A seminar walk through one interface: a nanobody against a Rib/alpha-like domain

Our target today is a Rib/alpha-like domain-containing protein from Bacilli, and the sequence shown may be just one domain of it: TPNVEDETVDFGGKVDLTDNVTNLGDLPSGTTVTDVTKTPIDTTQPGDYTGTIEVTYPDGSKETIDVPVHVVDNR

The binder is a nanobody, a single antibody domain of 121 residues, and this is the starting design: QVQLVESGGGLVQAGGSLRLSCAASGFTIDYALVHWYRQAPGKEREWVAAINIIYGSTHYADSVKGRFTISRDNAKNTVYLQMNSLKPEDTAVYYCNVYDQRYGSPSADYWGQGTQVTVSA

Computed backbone of the complex, before any changes:
């Protein structure tokens, strides 16, 4: 089971959700993580958002996980 | 490879106008998040304005709100800062700063060399 941490992003910063799986090393070898967020987060609008990642296992099975994203106003 | 070149600065009297350009080469601004910053001598760099090209949303520092307008021309790969009702306190070197927002793109931002704006009383 993937462990996913919240993402905190500076005002106007770039969002990278694929490095938020903290236990990737405990998952089956060959597991990959991709950002499948349908609506890109506008980091010029501070607030709380939801990104989405897709975890693909070596057997081809997939699951999607929502990632809370916090955009801070620290300009 | 990637270059941002600011232009359009100069000397103008208070109340006047200037239009700054930030021309990009080596990447497309179509997916960019673009900031303008300024720095006066002896002061810290100050955020001025931003445009999220994907959404067209614009944001301004309180000190310039209502006087400055950020815009883009994607066909020319260029972002603009229209500066109206200029004041002596707007005197600074103006810089553009760019991130490519696409998944998998480099995480580093890019800066131009700056363009000097001087507003005389």
């Amino acid at each position: 089971t993937p462990n996913v941490e919240d993402e905190t992003v500076d005002f106007g910063g770039k969002v990278d959700l694929t490095d938020n799986v903290t236990n990737l090393g405990d998952l089956p070898s060959g597991t990959t993580v991709t950002d499948v967020t349908k609506t890109p987060i506008d980091t010029t609008q501070p607030g709380d958002y939801t990104g989405t990642i897709e975890v693909t296992y070596p057997d081809g099975s997939k699951e999607t996980i929502d990632v809370p994203v916090h955009v801070v106003d620290n300009r | 490879q990637v270059q941002l070149v600011e232009s359009g600065g100069g000397l103008v009297q208070a109340g006047g106008s200037l239009r700054l350009s930030c021309a990009a080469s080596g990447f497309t601004i179509d997916y960019a998040l673009v900031h303008w910053y300024r720095q006066a001598p002896g002061k810290e760099r100050e955020w001025v304005a931003a445009i999220n090209i994907i959404y067209g949303s614009t944001h301004y520092a309180d000190s310039v709100k209502g006087r400055f307008t950020i815009s883009r021309d994607n066909a020319k790969n260029t972002v603009y800062l229209q500066m109206n009702s200029l004041k002596p306190e707007d005197t600074a070197v103006y810089y553009c700063n760019v991130y490519d927002q696409r998944y998998g793109s480099p995480s580093a931002d890019y800066w131009g060399q700056g363009t000097q704006v001087t507003v005389s009383a």

Every structure and every binding outcome I describe is computed from models of the two chains together; nothing here has been measured. Residues are numbered sequentially along each chain, not by an antibody scheme.

Let's look at how the starting design sits. Its first binding loop places Leu33 against Gly12 and Thr44 of the target, while His35 lies against Phe11 and Gly12 and hydrogen-bonds to the backbone of Gly12. In the second loop, Asn52 and Ser57 hydrogen-bond to the target's Asp42. Tyr55 rests on Pro40 and Asp42 and bonds to the backbone of Pro40, and His59 contacts Phe11 and Thr44, with a hydrogen bond to Thr44. From the framework, Trp47 touches Phe11 and Arg75. In the third loop, Tyr99 covers Gly12 and Gly13, Tyr103 sits against Thr18 and Asp35, and the backbones of Asp100, Ser105 and Pro106 hydrogen-bond to Lys14. The Ser105 side chain bonds to Lys14 too. This is our first working design, and each design that follows is compared with the working design of its moment.

The first design carries L33W + P106R, and it is computed to be unfavorable, so the working design stays. Leu33 was touching the target's Gly12 and Thr44, and the backbone of Pro106 was bonded to Lys14. With both mutations in place, the model gives no reliable position for either new side chain. Tryptophan is much bulkier than leucine, which may be too much for this spot, but the pair can't be separated.

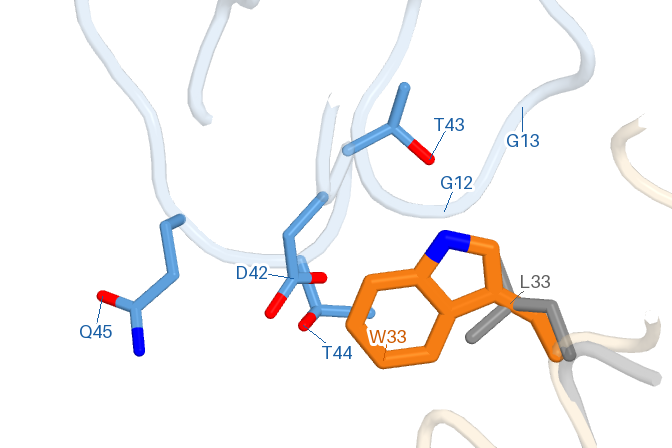
L33W laid onto the earlier design's pose, with the old side chain in gray, the new one in orange, and target residues including Gly12 and Thr44 in blue. In every panel, a dashed line is a polar contact in that particular model; the discussion ignores those that don't recur across predictions.

Next comes A32S, which is computed to be neither favorable nor unfavorable, and the working design is kept. Ala32 has no lasting contact with the target, and neither does the serine that replaces it. The model does show the binder's Ile54 now resting on the target's Pro40. A small side chain swapped for another small one, away from the target, would be expected to matter little.

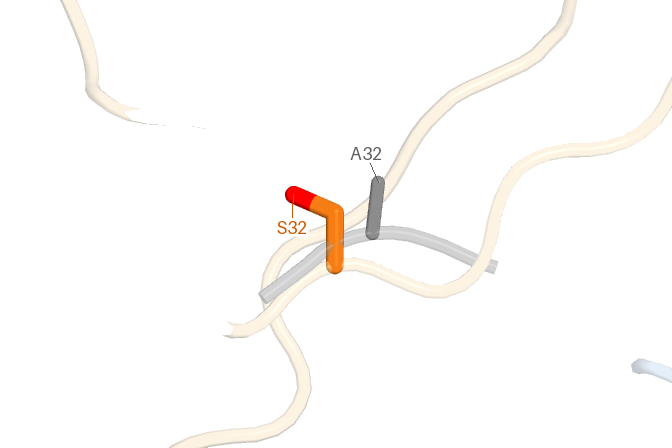
The A32S mutation, with no target residue close enough to be drawn.

Now H59R + S105E. This design is computed to be unfavorable and is set aside. His59 had been contacting the target's Phe11 and Thr44, and Ser105 had been bonding to Lys14 through both backbone and side chain. Neither replacement is placed with confidence. Glutamate near a lysine might sound attractive, so charge alone doesn't explain this; the greater length of arginine at 59 may be part of the trouble.

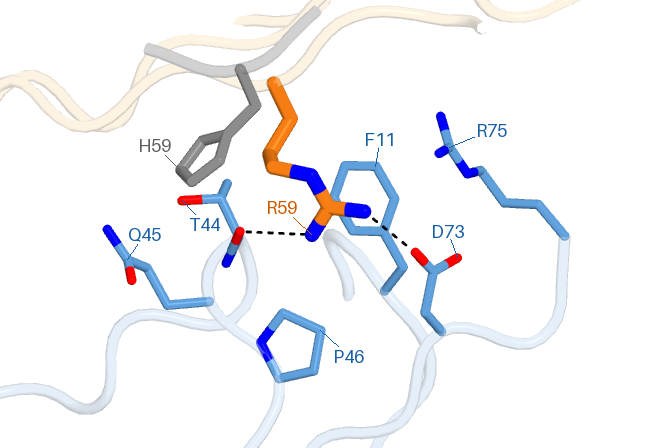
The H59R mutation beside target residues including Phe11, Thr44 and Arg75.

H59Y tests the same position alone, and it too is computed to be unfavorable; the working design remains. The histidine's contacts with Phe11 and Thr44, including its hydrogen bond to Thr44, give way to a tyrosine the model can't place reliably. Tyrosine is aromatic and can hydrogen-bond, so its larger size is the simplest suspect.

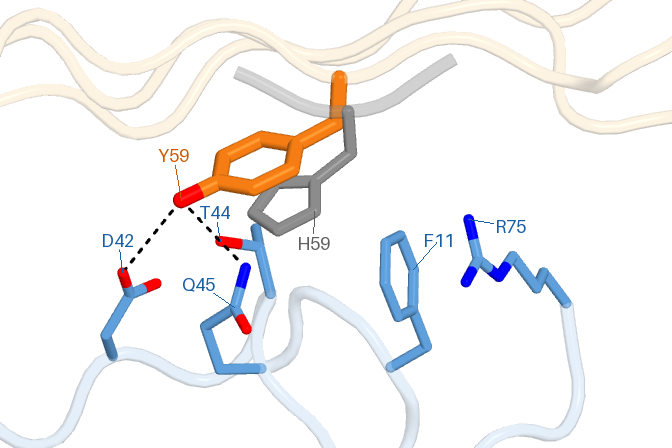
The H59Y mutation beside target residues including Phe11, Asp42 and Thr44.

With Y103R + S107R, the design is computed to be about as favorable as before, so it isn't carried forward. Tyr103 was lying against the target's Thr18 and Asp35; Arg103 forms a salt bridge with Asp35 and hydrogen-bonds to the backbone of Thr37. Ser107 made only slight contact with Lys14, whereas Arg107 pairs with Glu7, bonds to the backbone of Lys14 and touches Asp16. That is a richer set of charged contacts on paper, and the contacts don't tell us why it brings no predicted gain.

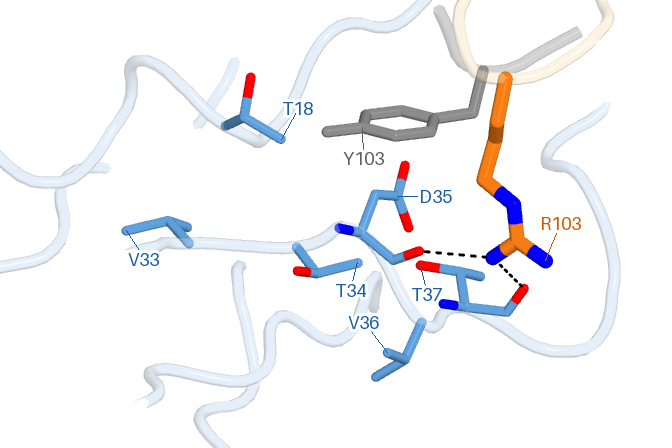
The Y103R mutation beside target residues including Thr18, Asp35 and Thr37.

The next design, Y99S + S107T, is computed to be unfavorable, and we stay where we were. Tyr99 had spread over the target's Gly12 and Gly13, while Ser107 grazed Lys14. Both new side chains lack a dependable position. Serine has no aromatic ring to cover those glycines, which may account for the loss, though two mutations came together.

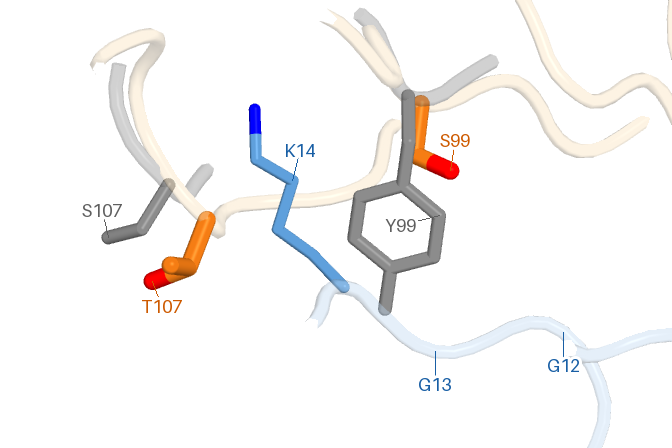
The Y99S and S107T mutations beside the target's Gly12, Gly13 and Lys14.

Y99S returns with a different partner in A50Q + Y99S. Again the design is computed to be unfavorable, and the working design is unchanged. Ala50 sits at the edge of Phe11 and Thr44 with only light contact, and Tyr99 covers Gly12 and Gly13 as before. Neither replacement settles into a trusted position. Losing the ring at 99 is a plausible thread between the two designs, but the bulkier glutamine could contribute here.

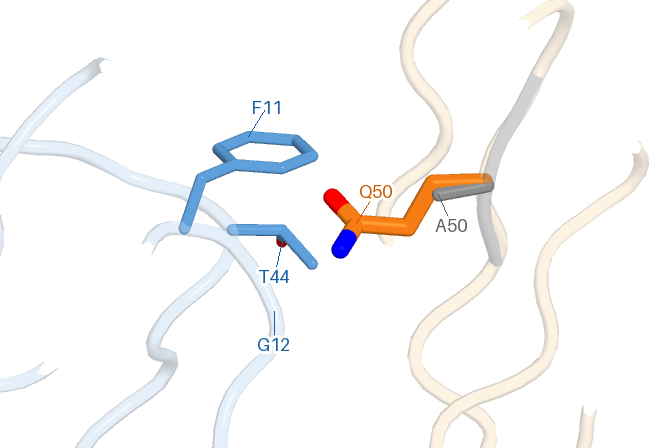
A50Q laid onto the earlier design's pose, beside the target's Phe11, Gly12 and Thr44.

L33F + Y55F is the next pair, computed to be unfavorable and not adopted. Leu33 touched Gly12 and Thr44 of the target; Tyr55 rested on Pro40 and Asp42 and bonded to the backbone of Pro40. Neither phenylalanine is modeled with confidence. Phenylalanine at 55 keeps the ring but has no hydroxyl to hydrogen-bond with, one possible cost among others in this pair.

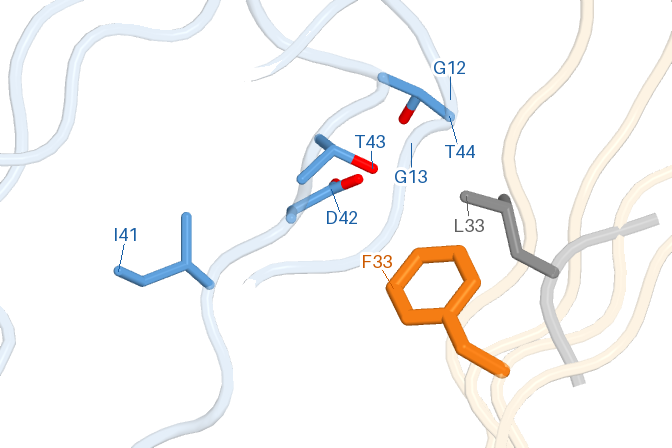
The L33F mutation beside target residues including Gly12, Asp42 and Thr44.

Position 55 is then changed alone, as Y55V. It is computed to be unfavorable, and the working design holds. Tyrosine's contacts with Pro40 and Asp42, and its bond to the Pro40 backbone, are replaced by a valine with no reliable placement. Valine is smaller and its side chain can't hydrogen-bond, so it probably can't do either of the tyrosine's jobs.

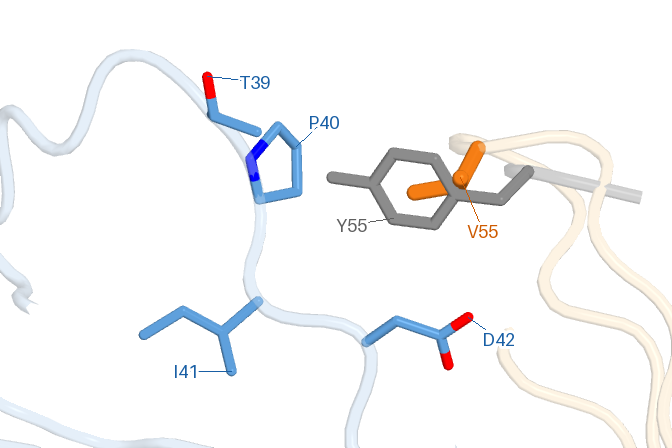
The Y55V mutation beside the target's Thr39, Pro40, Ile41 and Asp42.

Y55K asks whether a positive charge suits the same place, close to the target's negative Asp42. It is computed to be unfavorable, and nothing is carried forward. The tyrosine's contacts with Pro40 and Asp42 are no longer secured, and the lysine has no trusted position. Opposite charge apparently doesn't make up for the missing aromatic ring.

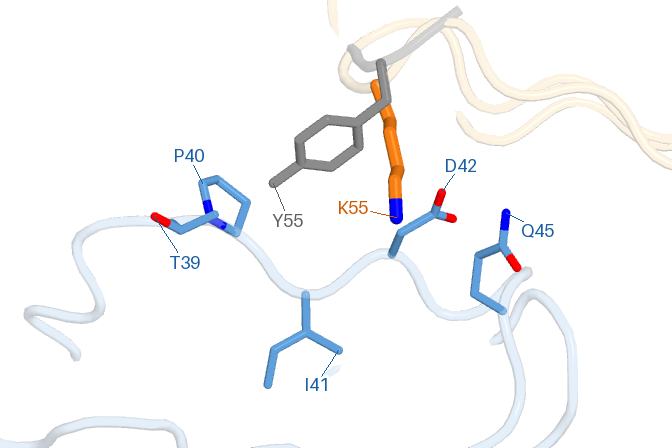
Y55K laid onto the earlier design's pose, beside target residues including Pro40, Asp42 and Gln45.

H35Y + Y55F follows, and it is computed to be unfavorable; the working design stands. His35 had been touching Phe11 and Gly12 and bonding to the backbone of Gly12, with Tyr55 on Pro40 and Asp42. The model is unsure of both new side chains. The missing hydroxyl at 55 may hurt again, but the larger residue at 35 could be just as responsible.

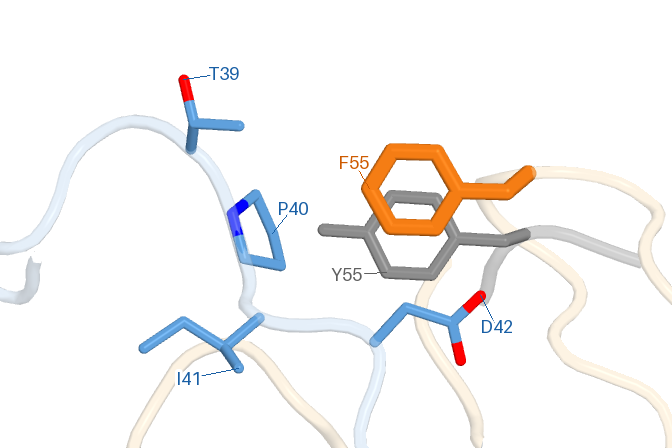
The Y55F mutation beside the target's Thr39, Pro40, Ile41 and Asp42.

Now A32S + L33V. This design is computed to be far more favorable than the one it came from, and it becomes the working design. Ser32 still makes no steady contact, while Val33 touches the same Gly12 and Thr44 that Leu33 did. Elsewhere, the binder gains hydrogen bonds from Ser57 to Thr44, from Gln101 to the backbone of Gly13, and from Ser107 to Asp16. Since A32S alone changed little from the same parent, the gain seems to need L33V, perhaps because the smaller nonpolar side chain suits this spot better.

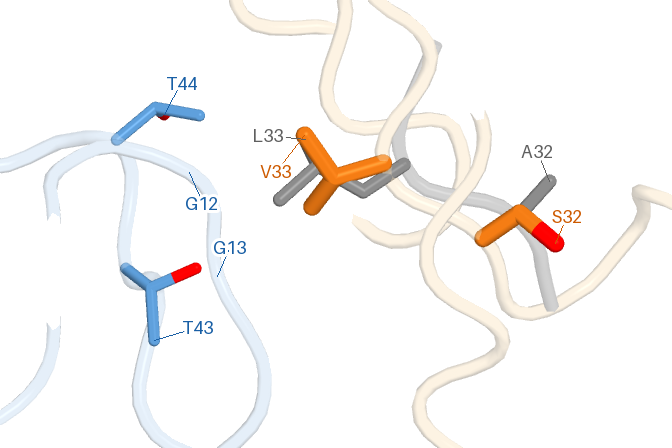
The L33V and A32S mutations beside the target's Gly12, Gly13, Thr43 and Thr44.

On that new background we try Y103V. It is computed to be favorable, a plain improvement, and it is carried forward. Tyr103 had been touching Thr18, Thr34 and Asp35 of the target, and Val103 keeps only Asp35. Fewer contacts with a better prediction is a useful surprise; a compact side chain may simply be enough here.

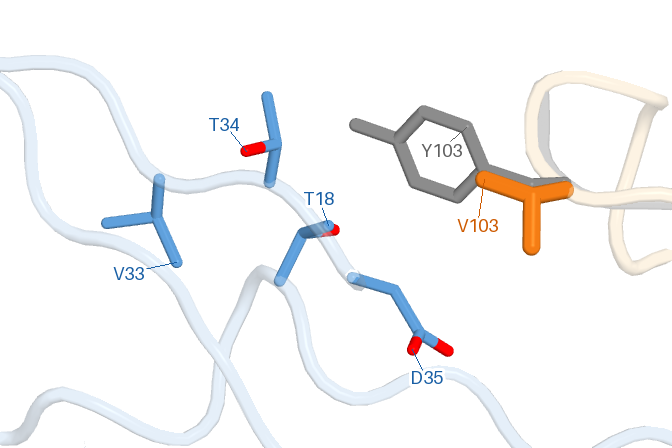
The Y103V mutation beside the target's Thr18, Val33, Thr34 and Asp35.

The design with Y99F + Q101K is computed to be strongly unfavorable, so the working design remains. Tyr99 now covers Gly12, Gly13 and Lys14, and Gln101 bonds to the backbone of Gly13. Neither replacement is placed reliably. Lysine brings a positive charge into a region that already holds the target's Lys14, a possible penalty, though Y99F may share the blame.

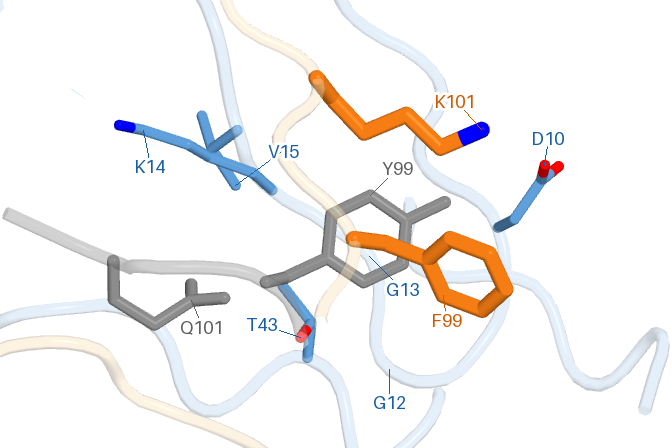
Y99F and Q101K laid onto the earlier design's pose, beside target residues including Gly12, Gly13 and Lys14.

S57D + Y99H is also computed to be strongly unfavorable and goes no further. Ser57 had been hydrogen-bonding to Asp42 and Thr44, and Tyr99 had been covering Gly12, Gly13 and Lys14. Both new side chains are left without a confident position. Aspartate at 57 would put one negative charge near another, the target's Asp42, and that could well be costly.

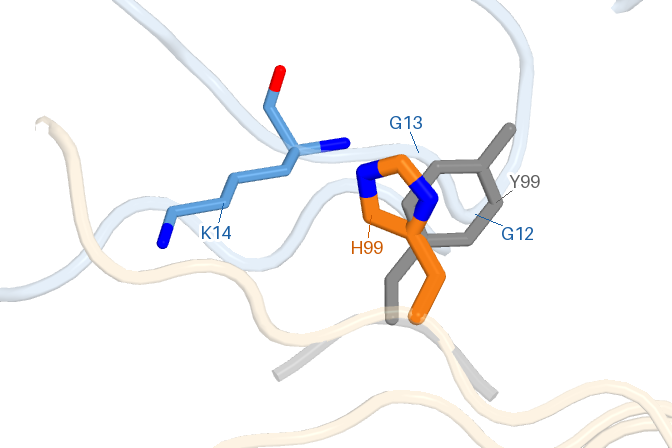
Y99H laid onto the earlier design's pose, beside the target's Gly12, Gly13 and Lys14.

In Y55R + S105G, we have a design computed to be strongly unfavorable, and the working design is retained. Here the model does show Arg55, touching Asp42 and forming a salt bridge with it, but the tyrosine's bond to the Pro40 backbone is gone. Gly105 has only marginal contact with Lys14, where Ser105 made two kinds of hydrogen bond. Asn52 loses its packing against Asp42, and Ser57 its bonds to Asp42 and Thr44. One new charge pair seems a poor trade for so many polar contacts.

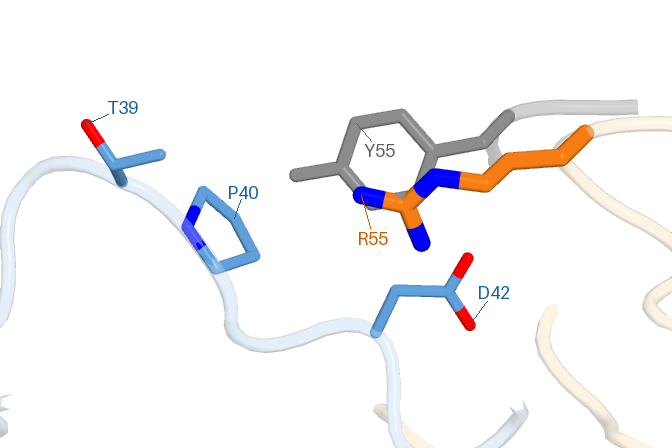
The Y55R mutation beside the target's Thr39, Pro40 and Asp42.

Y99R + P106D is computed to be strongly unfavorable as well, and it isn't kept. Arg99 only skims Asp10, Gly12 and Gly13, and Asp106 has little left of the backbone bond to Lys14. Gln101 gains bonds to Thr43 and the backbone of Gly12, but His35 loses its hold on Gly12, and Asp100 its backbone bond to Lys14. Arginine lacks the flat aromatic ring of tyrosine, which may matter over the glycines.

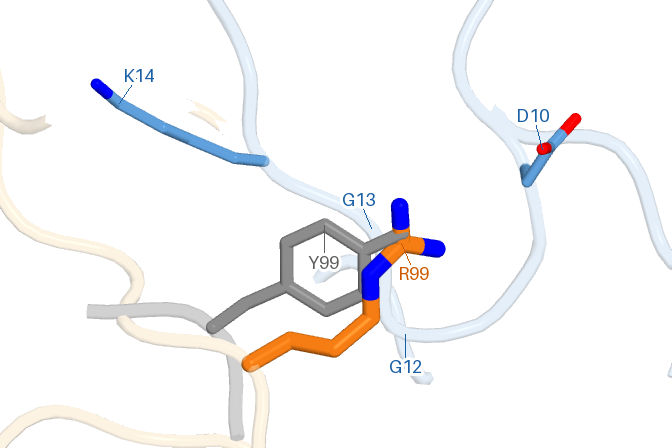
The Y99R mutation beside the target's Asp10, Gly12, Gly13 and Lys14.

T58I + S107I is computed to be favorable, again a plain improvement, and it becomes the working design. Thr58 had no steady contact with the target, nor does Ile58. Ser107 gives up its contact and hydrogen bond with Asp16, and Ile107 touches nothing consistently. Also gone are the Ser57 bond to Thr44, the Tyr99 contact with Gly12 and the Ser105 side-chain bond to Lys14. The contacts don't explain this gain, and we can't say which isoleucine matters.

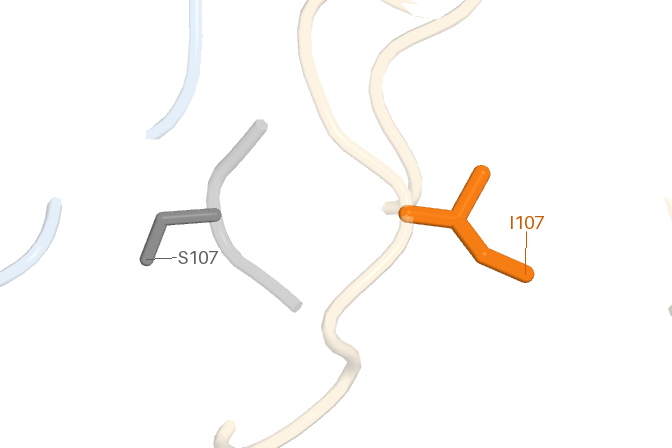
S107I, with the old binder laid onto the new pose and no target residue close enough to be drawn.

Then Y55I + D100Q, computed to be strongly unfavorable, leaves the working design in place. Tyr55 was touching Asp42 and bonding to the backbone of Pro40, and the backbone of Asp100 was bonded to Lys14. Neither new side chain is confidently placed. Isoleucine offers no side-chain hydrogen bond, a likely weakness at 55, while the share due to D100Q stays unknown.

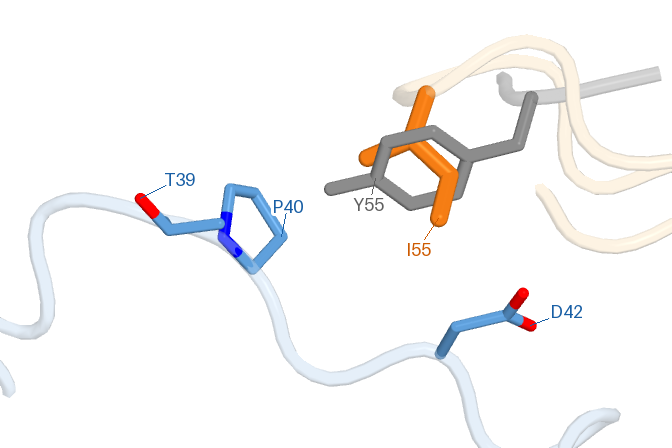
The Y55I mutation beside the target's Thr39, Pro40 and Asp42.

That closes the series, and the best design overall is the one carrying A32S, L33V, T58I, Y103V and S107I: QVQLVESGGGLVQAGGSLRLSCAASGFTIDYSVVHWYRQAPGKEREWVAAINIIYGSIHYADSVKGRFTISRDNAKNTVYLQMNSLKPEDTAVYYCNVYDQRVGSPIADYWGQGTQVTVSA

It is computed to be far more favorable than the starting design, and its modeled interface is a confident one.

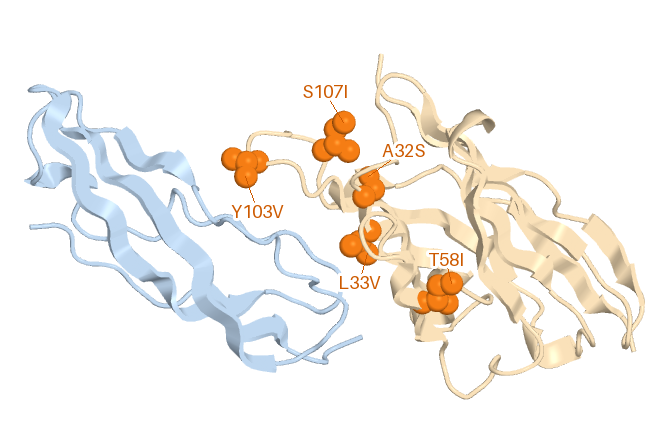
The whole final complex, with the target in pale blue, the binder in pale orange, and the side chains that differ from the start as orange spheres.

So what does this target want from a binder, as far as these predictions go? Around the target's Pro40 and Asp42, they favor tyrosine at 55, which combines a ring with a hydrogen bond. Valine and lysine each fail there alone, and phenylalanine, arginine and isoleucine fail only in company, so those three are less certain. Beside it, Asn52 and Ser57 supply small polar groups to Asp42; Asn52 was never varied, and adding a negative charge at 57 looks unwise.

Near Phe11, Gly12 and Thr44, the predictions favor a modest nonpolar side chain at 33, with valine ahead of leucine and the large aromatics doing poorly in their pairs. Histidine suits 59, where tyrosine alone is unfavorable, and histidine at 35 is worth keeping, though its one replacement came with another mutation. Trp47 contributes too, but was never tested.

Over Gly13 and Lys14, tyrosine at 99 is the safest choice: serine, phenylalanine, histidine and arginine all went badly, though always with a partner. Gln101 adds a bond to the backbone of Gly13, and the backbones of Asp100, Arg102 and Ser105 bond to Lys14, so the shape of this loop probably matters as much as its side chains. At 103, against Asp35, compact valine is favored over tyrosine.

Finally, be wary of counting contacts. New salt bridges brought no predicted gain here, and two of the improvements came with fewer contacts at the mutated positions. Whether any of these designs truly binds is a question for the bench.